Researcher: The site on this target, tRNA pseudouridine(55) synthase from Tetraselmis sp. GSL018, mixes greasy and charged side chains across strands and loops. How does an 86-residue minibinder bury the former without stranding the latter away from water?

The target, possibly one domain of the enzyme, is MKEGESEKEKTYGALVWTSRALSEEDVDLISNTKDLAIQQATPVRVLHRRAALTRERSIIEMRCHPIPGRPNYAFLVLRTSAGTYIKEFVHGDFGRTLPNLGSLLGCSAEILQLDVLDIHLDFL

The starting binder is MKESAKKLFKAILLFFYFIDEKRFKKETKDFKGITLDDGVEKMKNGDFPENSLFFTLLAIYKYLKENGLLTEEDIKEIQKEVKKEI

A model of the two together, with the target as the first chain:
């Protein structure tokens, strides 16, 4: 089996919304998260074409940057193990991804925009 | 508020340093009919541009400058910090 030989960590940027205003304590909680193991069922949105499995993934690190003047919004930077579904980590996929951003914060969260860096992070 | 804006700008700048040159050119070309000033205006009205994350981050940066949340000195200082970290 060649799992992991071609897998690479990826860095993502996301604009996210939270149902509760983010406090400094919330930002610190998210930004101090390291090597968070998550259990991620195949997202509902892709079940029509993917096997229904649950896999462990890792949120290796995150940084949360609230948007000044808009405390329910943040620019979130995530570094994750390969194959991590970022959208579902944010909104929780009906509890099918746990922990998720909302469970960590004690509120609901939504993803507005997502993009991926296509660069290796070995130099960070 | 000012420290928050500086941290956000640093994160935006770091994010852009990891986008390769070919992608950067592609993203800026895809701004058809929408200017960063349009994006800033949406933000003044409590919204965000519906374009790409790349465009939105540039609009956020411009918004922070225009509202006095980032000074030219802040920008230079943070550019130096990022350059040392890369």
């Amino acid at each position: 089996m060649k799992e992991g030989e071609s897998e690479k960590e990826k860095t993502y940027g996301a604009l996210v919304w939270t149902s509760r205003a983010l406090s400094e304590e919330d930002v610190d909680l998210i930004s101090n998260t390291k090597d968070l193991a998550i259990q991620q069922a195949t997202p509902v949105r892709v079940l029509h074409r993917r096997a229904a499995l649950t896999r462990e993934r890792s949120i290796i690190e995150m940084r949360c940057h609230p948007i000044p003047g808009r405390p329910n919004y943040a620019f979130l930077v995530l570094r994750t193990s390969a194959g991590t579904y970022i959208k579902e980590f944010v909104h929780g996929d009906f509890g099918r991804t746990l922990p998720n951003l909302g469970s960590l914060l004690g509120c609901s969260a939504e993803i507005l925009q997502l993009d991926v860096l296509d660069i290796h992070l070995d130099f960070l | 508020m000012k420290e928050s804006a500086k941290k956000l700008f640093k994160a935006i700048l770091l994010f852009f340093y990891f986008i390769d040159e070919k992608r950067f050119k592609k993203e800026t070309k895809d701004f058809k009919g929408i200017t960063l000033d349009d994006g800033v205006e949406k933000m003044k009205n409590g919204d965000f541009p519906e374009n790409s994350l790349f465009f939105t981050l540039l609009a956020i940066y411009k918004y922070l400058k225009e509202n006095g949340l980032l000074t030219e000195e802040d920008i230079k200082e943070i550019q130096k910090e990022v350059k040392k970290e890369i």

Modeller: All structures and binding effects here are computed predictions, not laboratory measurements. Each trial makes substitutions in the binder and is compared with the working design, the best so far.

Researcher: Trial 1 makes Met1Gln, Phe18Tyr, Arg23Lys and Tyr63Phe. What happens?

Modeller: The predicted effect is strongly negative. Originally, binder Met1 and Phe18 rest on target Pro68 and Ile119, while binder Arg23 pairs with target Asp115 and hydrogen bonds to the Val116 backbone. Lysine keeps the charge but offers fewer hydrogen bonds, which may matter. The variant has no reliable placement, so its contacts are unknown.

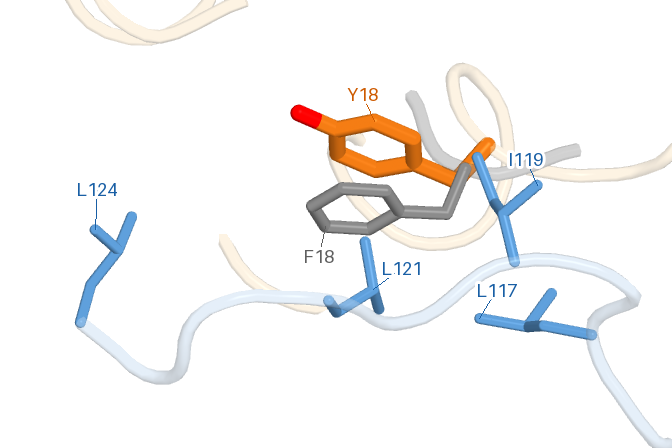
Phe18Tyr near target Leu117, Ile119, Leu121 and Leu124, with the old side chain gray, the new one orange and target residues blue. Only one of the repeated predictions is pictured each time, with dashes for its possible hydrogen bonds; the description keeps to bonds found in a majority of the models.

Researcher: What about Phe15Leu, Phe18Glu, Gly46Glu and Leu64Gly in trial 2?

Modeller: They are predicted to diminish binding sharply, leaving the pose uncertain. Binder Phe15, Phe18 and Leu64 cover target Leu117, Ile119 and Pro68, respectively. Shrinking two and charging the third plausibly sacrifices hydrophobic burial.

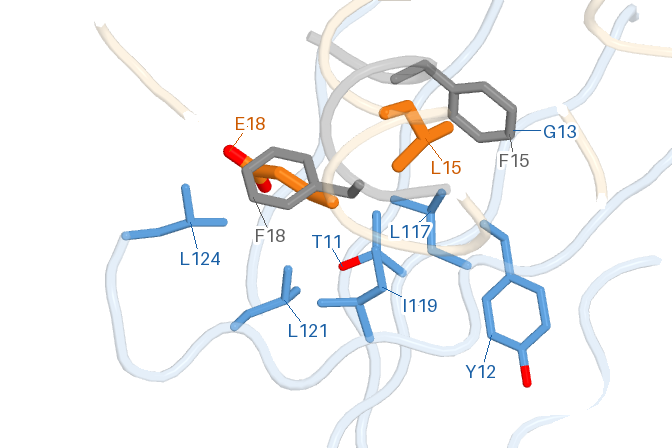
Phe15Leu and Phe18Glu, overlaid on the earlier pose, near target Tyr12, Gly13, Leu117 and Ile119.

Researcher: Trial 3 pairs Ser4Met with Lys7Glu.

Modeller: That is predicted to be neutral. Binder Ser4 grazes target Pro68, whereas methionine lies against both Pro66 and Pro68. Position 7 only brushes target His65 with either charge, and binder Phe48 loses target Arg70. The starting binder remains the working design.

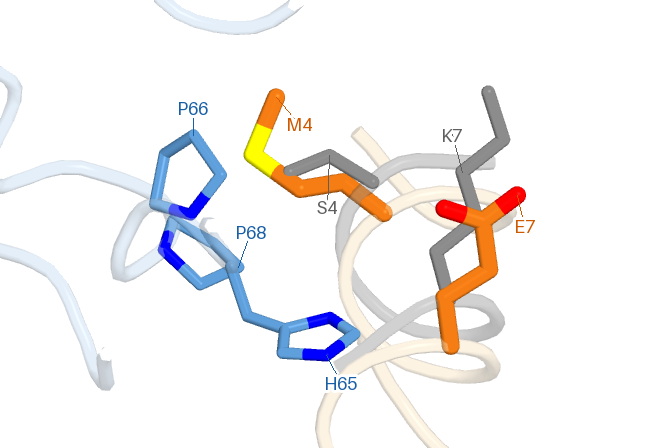
Ser4Met and Lys7Glu beside target His65, Pro66 and Pro68.

Researcher: And trial 4, Glu50Leu with Leu53His?

Modeller: It underperforms badly in silico, with no dependable pose. Binder Glu50 hardly reaches target Gln113, but Leu53, in helix 4, sits on the target's strands at Gly13, Ala14, Phe75, Gln113 and Asp115. A polar ring may fit poorly there.

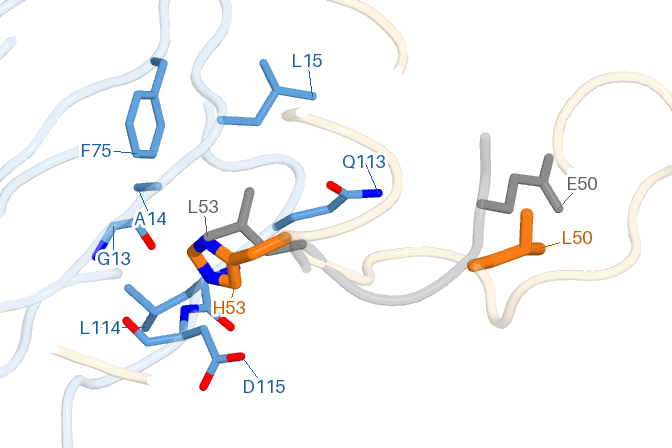
Leu53His and Glu50Leu, overlaid on the earlier pose, near target Gly13, Phe75, Gln113 and Asp115.

Researcher: How do Lys44Met and Tyr63Lys fare in trial 5?

Modeller: They are predicted to be highly deleterious, and the binder's position becomes unclear. Both original residues merely skim target Arg70. A lysine at 63 might repel that arginine, but such slight contacts explain little.

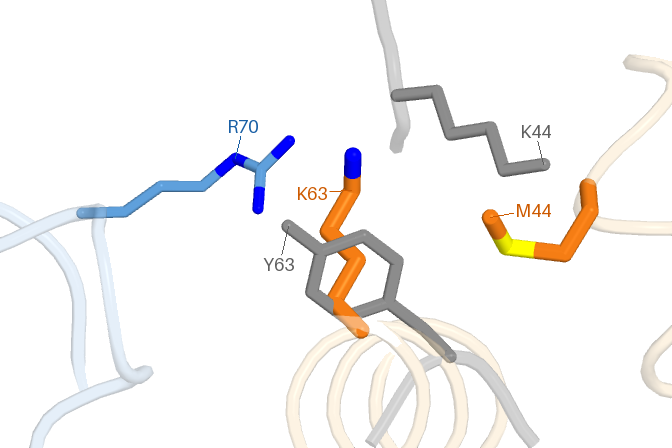
Lys44Met and Tyr63Lys, overlaid on the earlier pose, near target Arg70.

Researcher: Trial 6 brings Ala11Leu and Phe15Arg.

Modeller: The predicted effect is negative, without a trustworthy pose. In helix 1, binder Ala11 lies against target His65 and Phe75, where leucine may be too bulky. Arginine at 15 would put a charge where phenylalanine covers target Leu117.

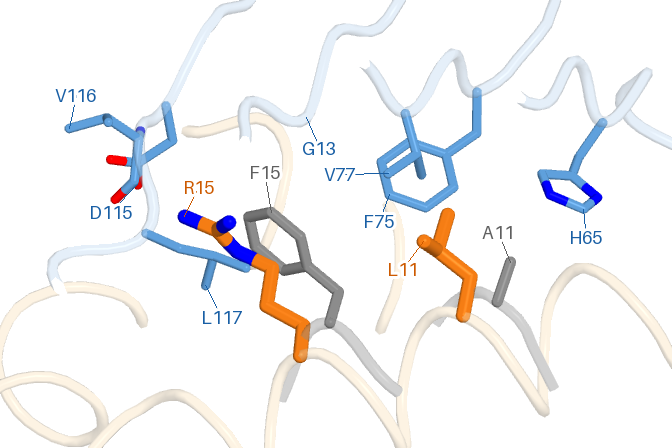
Phe15Arg and Ala11Leu, overlaid on the earlier pose, near target His65, Phe75 and Leu117.

Researcher: What comes of Val40Leu and Phe48Leu in trial 7?

Modeller: The pair is predicted to boost binding and enters the working design. Binder position 48 gives up target Leu15, Ile67, Arg70 and Tyr73, while the longer Leu40 now reaches Tyr73. Binder Asp37 gains a salt bridge to target Arg70, and binder Met43 meets target Leu112 and Gln113. Although some hydrogen bonds involving backbone go, helix 3 seems to take over from the loop, perhaps because the phenyl ring makes way.

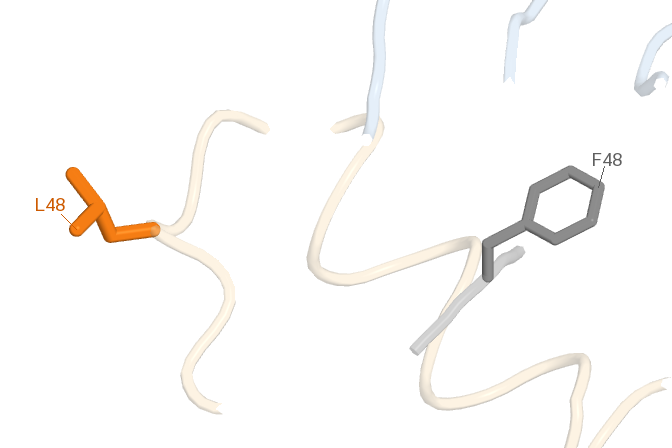
Phe48Leu, with the old binder overlaid on the new pose and no target residue close enough to draw.

Researcher: Trial 8 combines Ser4Gly, Phe18Leu, Leu53Phe and Leu57Val.

Modeller: These are predicted to diminish binding greatly, and no convincing pose emerges. Binder Leu53 lies on target Gly13, Gln113 and Asp115, where a phenyl ring may crowd the strands. Valine at 57 could fall short of target Phe75, which leucine reaches.

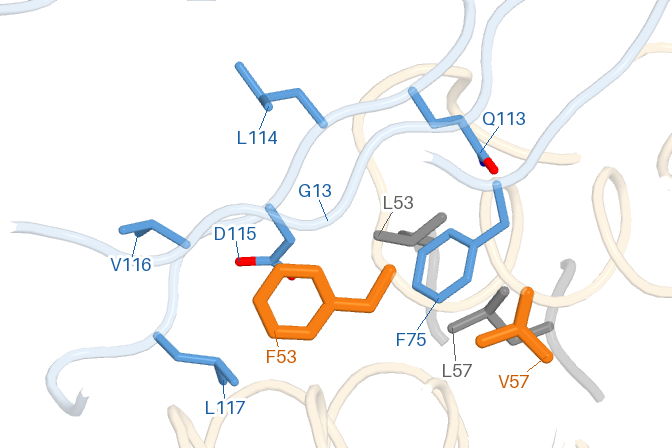
Leu53Phe and Leu57Val, overlaid on the earlier pose, near target Gly13, Phe75, Gln113 and Asp115.

Researcher: What do Leu14Phe and Leu40Phe do in trial 9?

Modeller: The variant underperforms by a wide margin in silico and cannot be placed reliably. Binder Leu14 has no consistent target partner, and Leu40 touches target Tyr73. Extra bulk might disturb the interface or the binder's own fold.

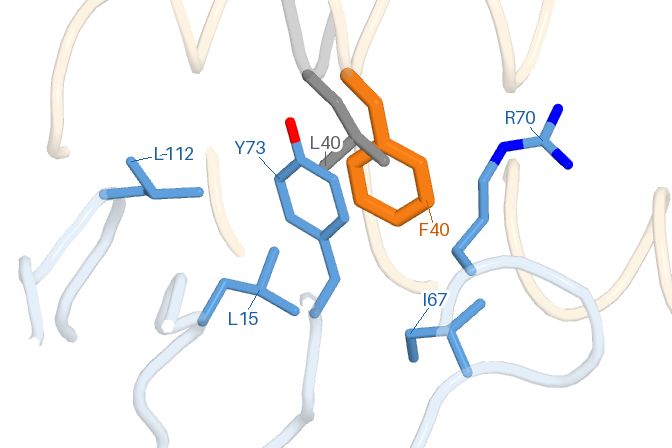
Leu40Phe among target Leu15, Ile67, Arg70, Tyr73 and Leu112.

Researcher: Trial 10 has Ser4Met, Met43Ala, Tyr63Asn and Ile75Val.

Modeller: This set is predicted to be beneficial and is carried forward. Binder Met4 again covers target Pro66 and Pro68. Ala43 keeps target Leu112 but releases Leu15 and Gln113. Asn63 gives up tyrosine's packing and hydrogen bonds along the target's Ile67 to Arg70 loop, and binder position 75 stays off the interface. Smaller side chains may let the helices settle, as binder Leu53 gains target Leu114, but no substitution earns the credit alone.

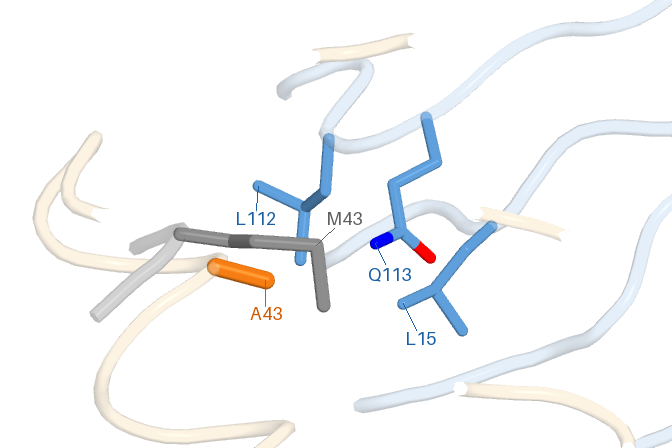
Met43Ala beside target Leu15, Leu112 and Gln113.

Researcher: And Leu36Trp with Leu53Asn, in trial 11?

Modeller: The predicted effect is heavily negative, with the pose in doubt. Binder Leu36 leans on target Arg70, where tryptophan needs more room. Asparagine at 53 would press an amide against target Gly13 and the Gln113 to Asp115 stretch, possibly shedding water without finding hydrogen bond partners.

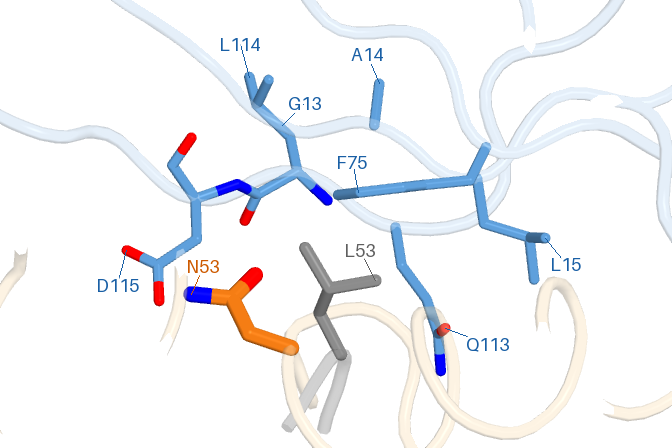
Leu53Asn, overlaid on the earlier pose, near target Gly13, Gln113, Leu114 and Asp115.

Researcher: Trial 12 makes Phe18Glu and Leu48Gly.

Modeller: They are predicted to be severely deleterious. The pose shifts, and Glu18 keeps none of phenylalanine's contacts with target Leu117, Ile119 and Leu121, a greasy patch that probably disfavors a carboxylate. Gly48 loses a faint touch on target Gln113 and may loosen its loop. Binder Lys44 also leaves target Trp17.

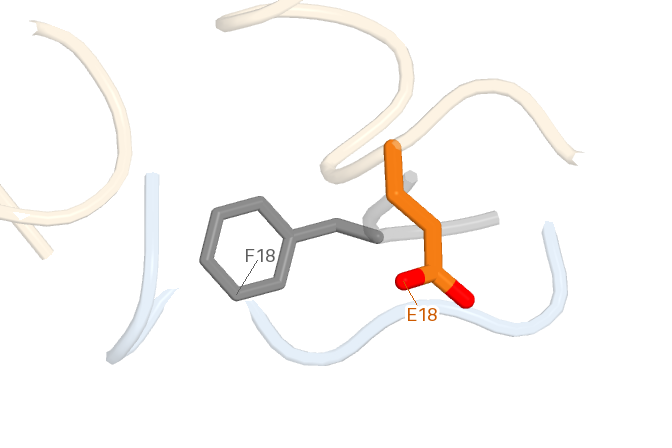
Phe18Glu, with the old binder overlaid on the new pose and no target residue close enough to draw.

Researcher: How about Phe18Val, Ile19Asn, Lys44Ile and Leu53Ile in trial 13?

Modeller: The predicted effect is negligible, so the working design stays. Binder Val18 retains target Leu117 and Ile119, and Asn19 retains Leu117. Position 44 trades target Trp17 for Tyr73 and Leu112. Ile53 keeps target Gln113 and exchanges its other partners for Ala14 and Phase-neighboring strand residue Phe75. Aliphatic replacements at 18 and 53 appear tolerable in this combination.

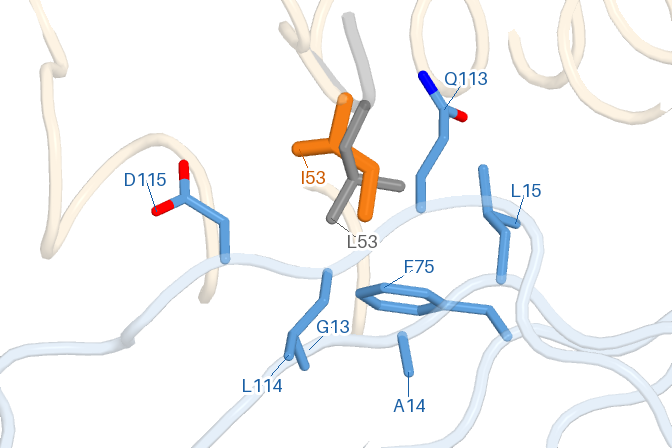
Leu53Ile near target Gly13, Ala14, Phe75 and Gln113.

Researcher: Trial 14 introduces Phe15Trp, Phe18Tyr, Ile34Phe and Leu57Gly.

Modeller: It falls far behind in silico, lacking a credible pose. Binder Phe15 now nestles among target Gly13, Phe75, Asp115 and Leu117, a space tryptophan may overfill. Glycine at 57 removes a side chain from target Phe75 and could weaken helix 4.

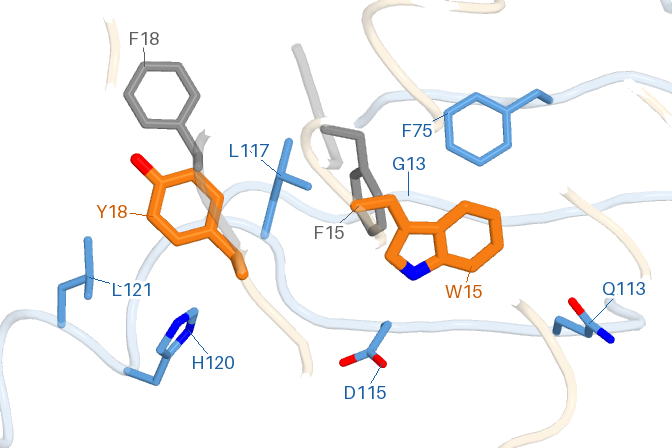
Phe15Trp and Phe18Tyr near target Gly13, Phe75, Asp115, Leu117 and Leu121.

Researcher: What about trial 15, Met1Phe with Ala11Ile?

Modeller: Binding is predicted to diminish steeply, and the placement is unresolved. Binder Met1 lies on target Pro68, and Ala11 on target His65 and Phe75. As with leucine earlier, a larger residue at 11 may push helix 1 away, though neither was changed alone.

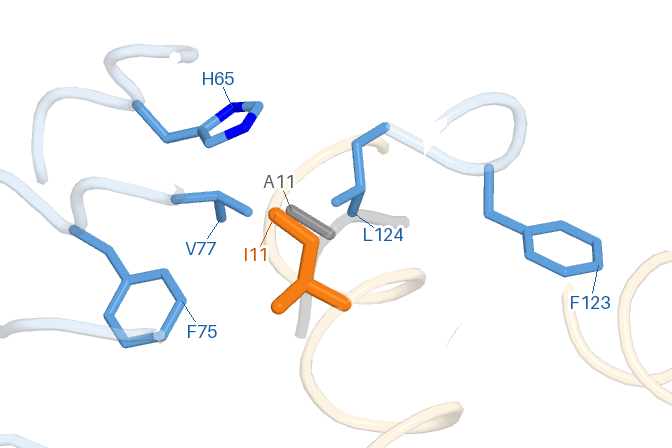
Ala11Ile near target His65, Phe75 and Val77.

Researcher: Trial 16 tries Met1Lys, Ala43Val, Lys44Gln and Glu50Lys.

Modeller: They are predicted to be very deleterious, with no settled pose. Binder Glu50 now forms a salt bridge with target Lys87, so reversing its charge would invite repulsion. The other substitutions alter residues resting on target Pro68, Leu112 and Trp17, and may contribute.

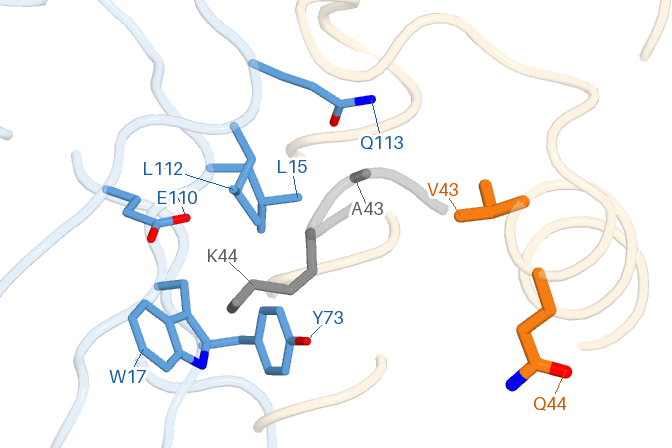
Lys44Gln and Ala43Val, overlaid on the earlier pose, near target Trp17, Glu110 and Leu112.

Researcher: And Asn63Trp plus Leu64Val in trial 17?

Modeller: The predicted effect is large and negative, and the pose is unreliable. Binder Asn63 just grazes target Arg70, and tryptophan might crowd that loop. Valine at 64 is shorter and less suited to a helix than leucine, and may lose target Pro68.

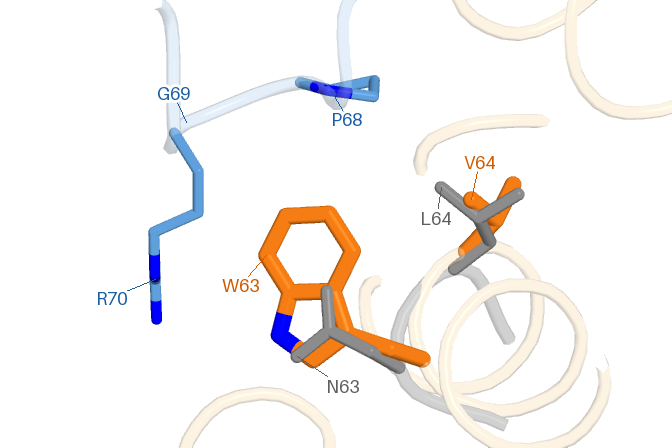
Asn63Trp and Leu64Val beside target Pro68, Gly69 and Arg70.

Researcher: Trial 18 makes Tyr17Arg and Gly39Val.

Modeller: This variant outperforms the working design in silico and replaces it. Neither old residue holds the target; Arg17 only brushes target Leu124, and Val39 stays clear, so the effect is probably indirect. Binder Glu50 gains a backbone-to-backbone hydrogen bond with target Leu114, binder Lys44 reaches target Leu112, and binder Leu53 swaps target Leu114 for Ala14. A few other contacts lapse. Replacing glycine might steady helix 3.

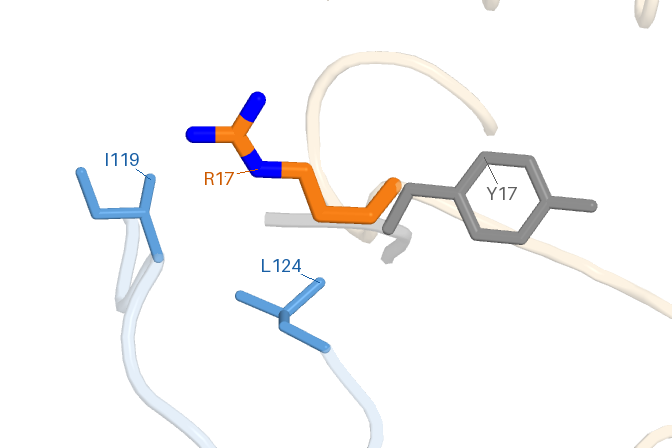
Tyr17Arg near target Ile119 and Leu124.

Researcher: What of Lys7Thr, Leu40Phe, Glu50Gln and Thr56Ser in trial 19?

Modeller: They are predicted to diminish binding substantially. Binder Thr7 still skims target His65, and Ser56 preserves the hydrogen bond to target Gln113. Phe40 keeps leucine's partners and adds target Leu112. However, neutral Gln50 loses both the salt bridge to target Lys87 and the backbone bond to Leu114, while binder Lys44 parts from target Trp17 and Glu110. Added packing apparently cannot replace those anchors.

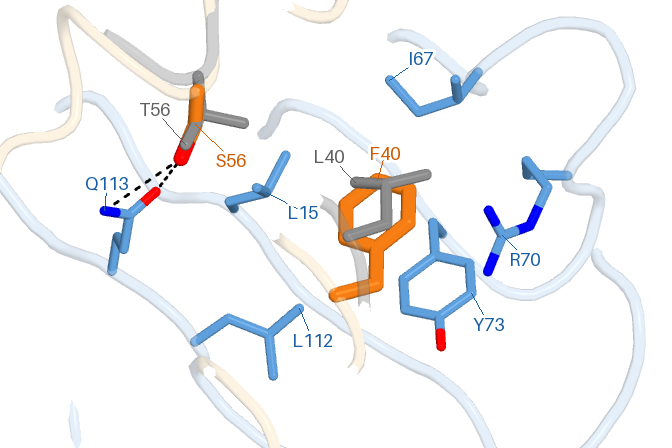
Leu40Phe and Thr56Ser near target Leu15, Tyr73, Leu112 and Gln113.

Researcher: Which design is best overall?

Modeller: The one from trial 18, carrying Ser4Met, Tyr17Arg, Gly39Val, Val40Leu, Met43Ala, Phe48Leu, Tyr63Asn and Ile75Val. It far outperforms the start in silico, and its interface is predicted with confidence.

Its sequence is MKEMAKKLFKAILLFFRFIDEKRFKKETKDFKGITLDDVLEKAKNGDLPENSLFFTLLAIYKNLKENGLLTEEDVKEIQKEVKKEI

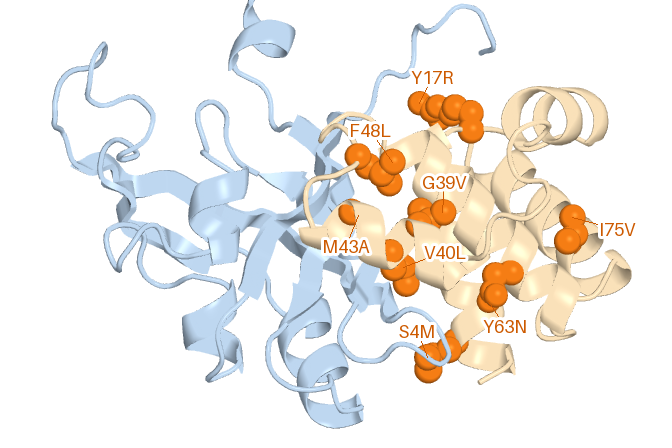
The final complex, with the target pale blue, the binder pale orange and side chains that differ from the start as orange spheres.

Researcher: So what does this target want from a binder?

Modeller: The predictions favor closely fitted hydrophobic side chains over the strands. Binder Leu8, Ala11, Ile12, Phe15, Leu53 and Leu57 surround target Phe75, apparently best with a small residue at 11, phenylalanine at 15 and leucine or isoleucine at 53. Binder Leu40 covers target Leu15, Ile67, Arg70 and Tyr73, Ala43 meets target Leu112, and Met1, Met4 and Leu64 enclose target Pro68.

Around that core, they favor complementary polar groups: binder Asp37 with target Arg70, binder Lys44 with target Glu110, binder Glu50 with target Lys87, and a hydroxyl at binder position 56 for target Gln113. They disfavor polar or aromatic residues at 53, extra bulk at 11, 15 or 40, a carboxylate at 18, glycine at 57 or 64, and losing the acid at 50. Because the substitutions always come in groups, each of these preferences is an inference.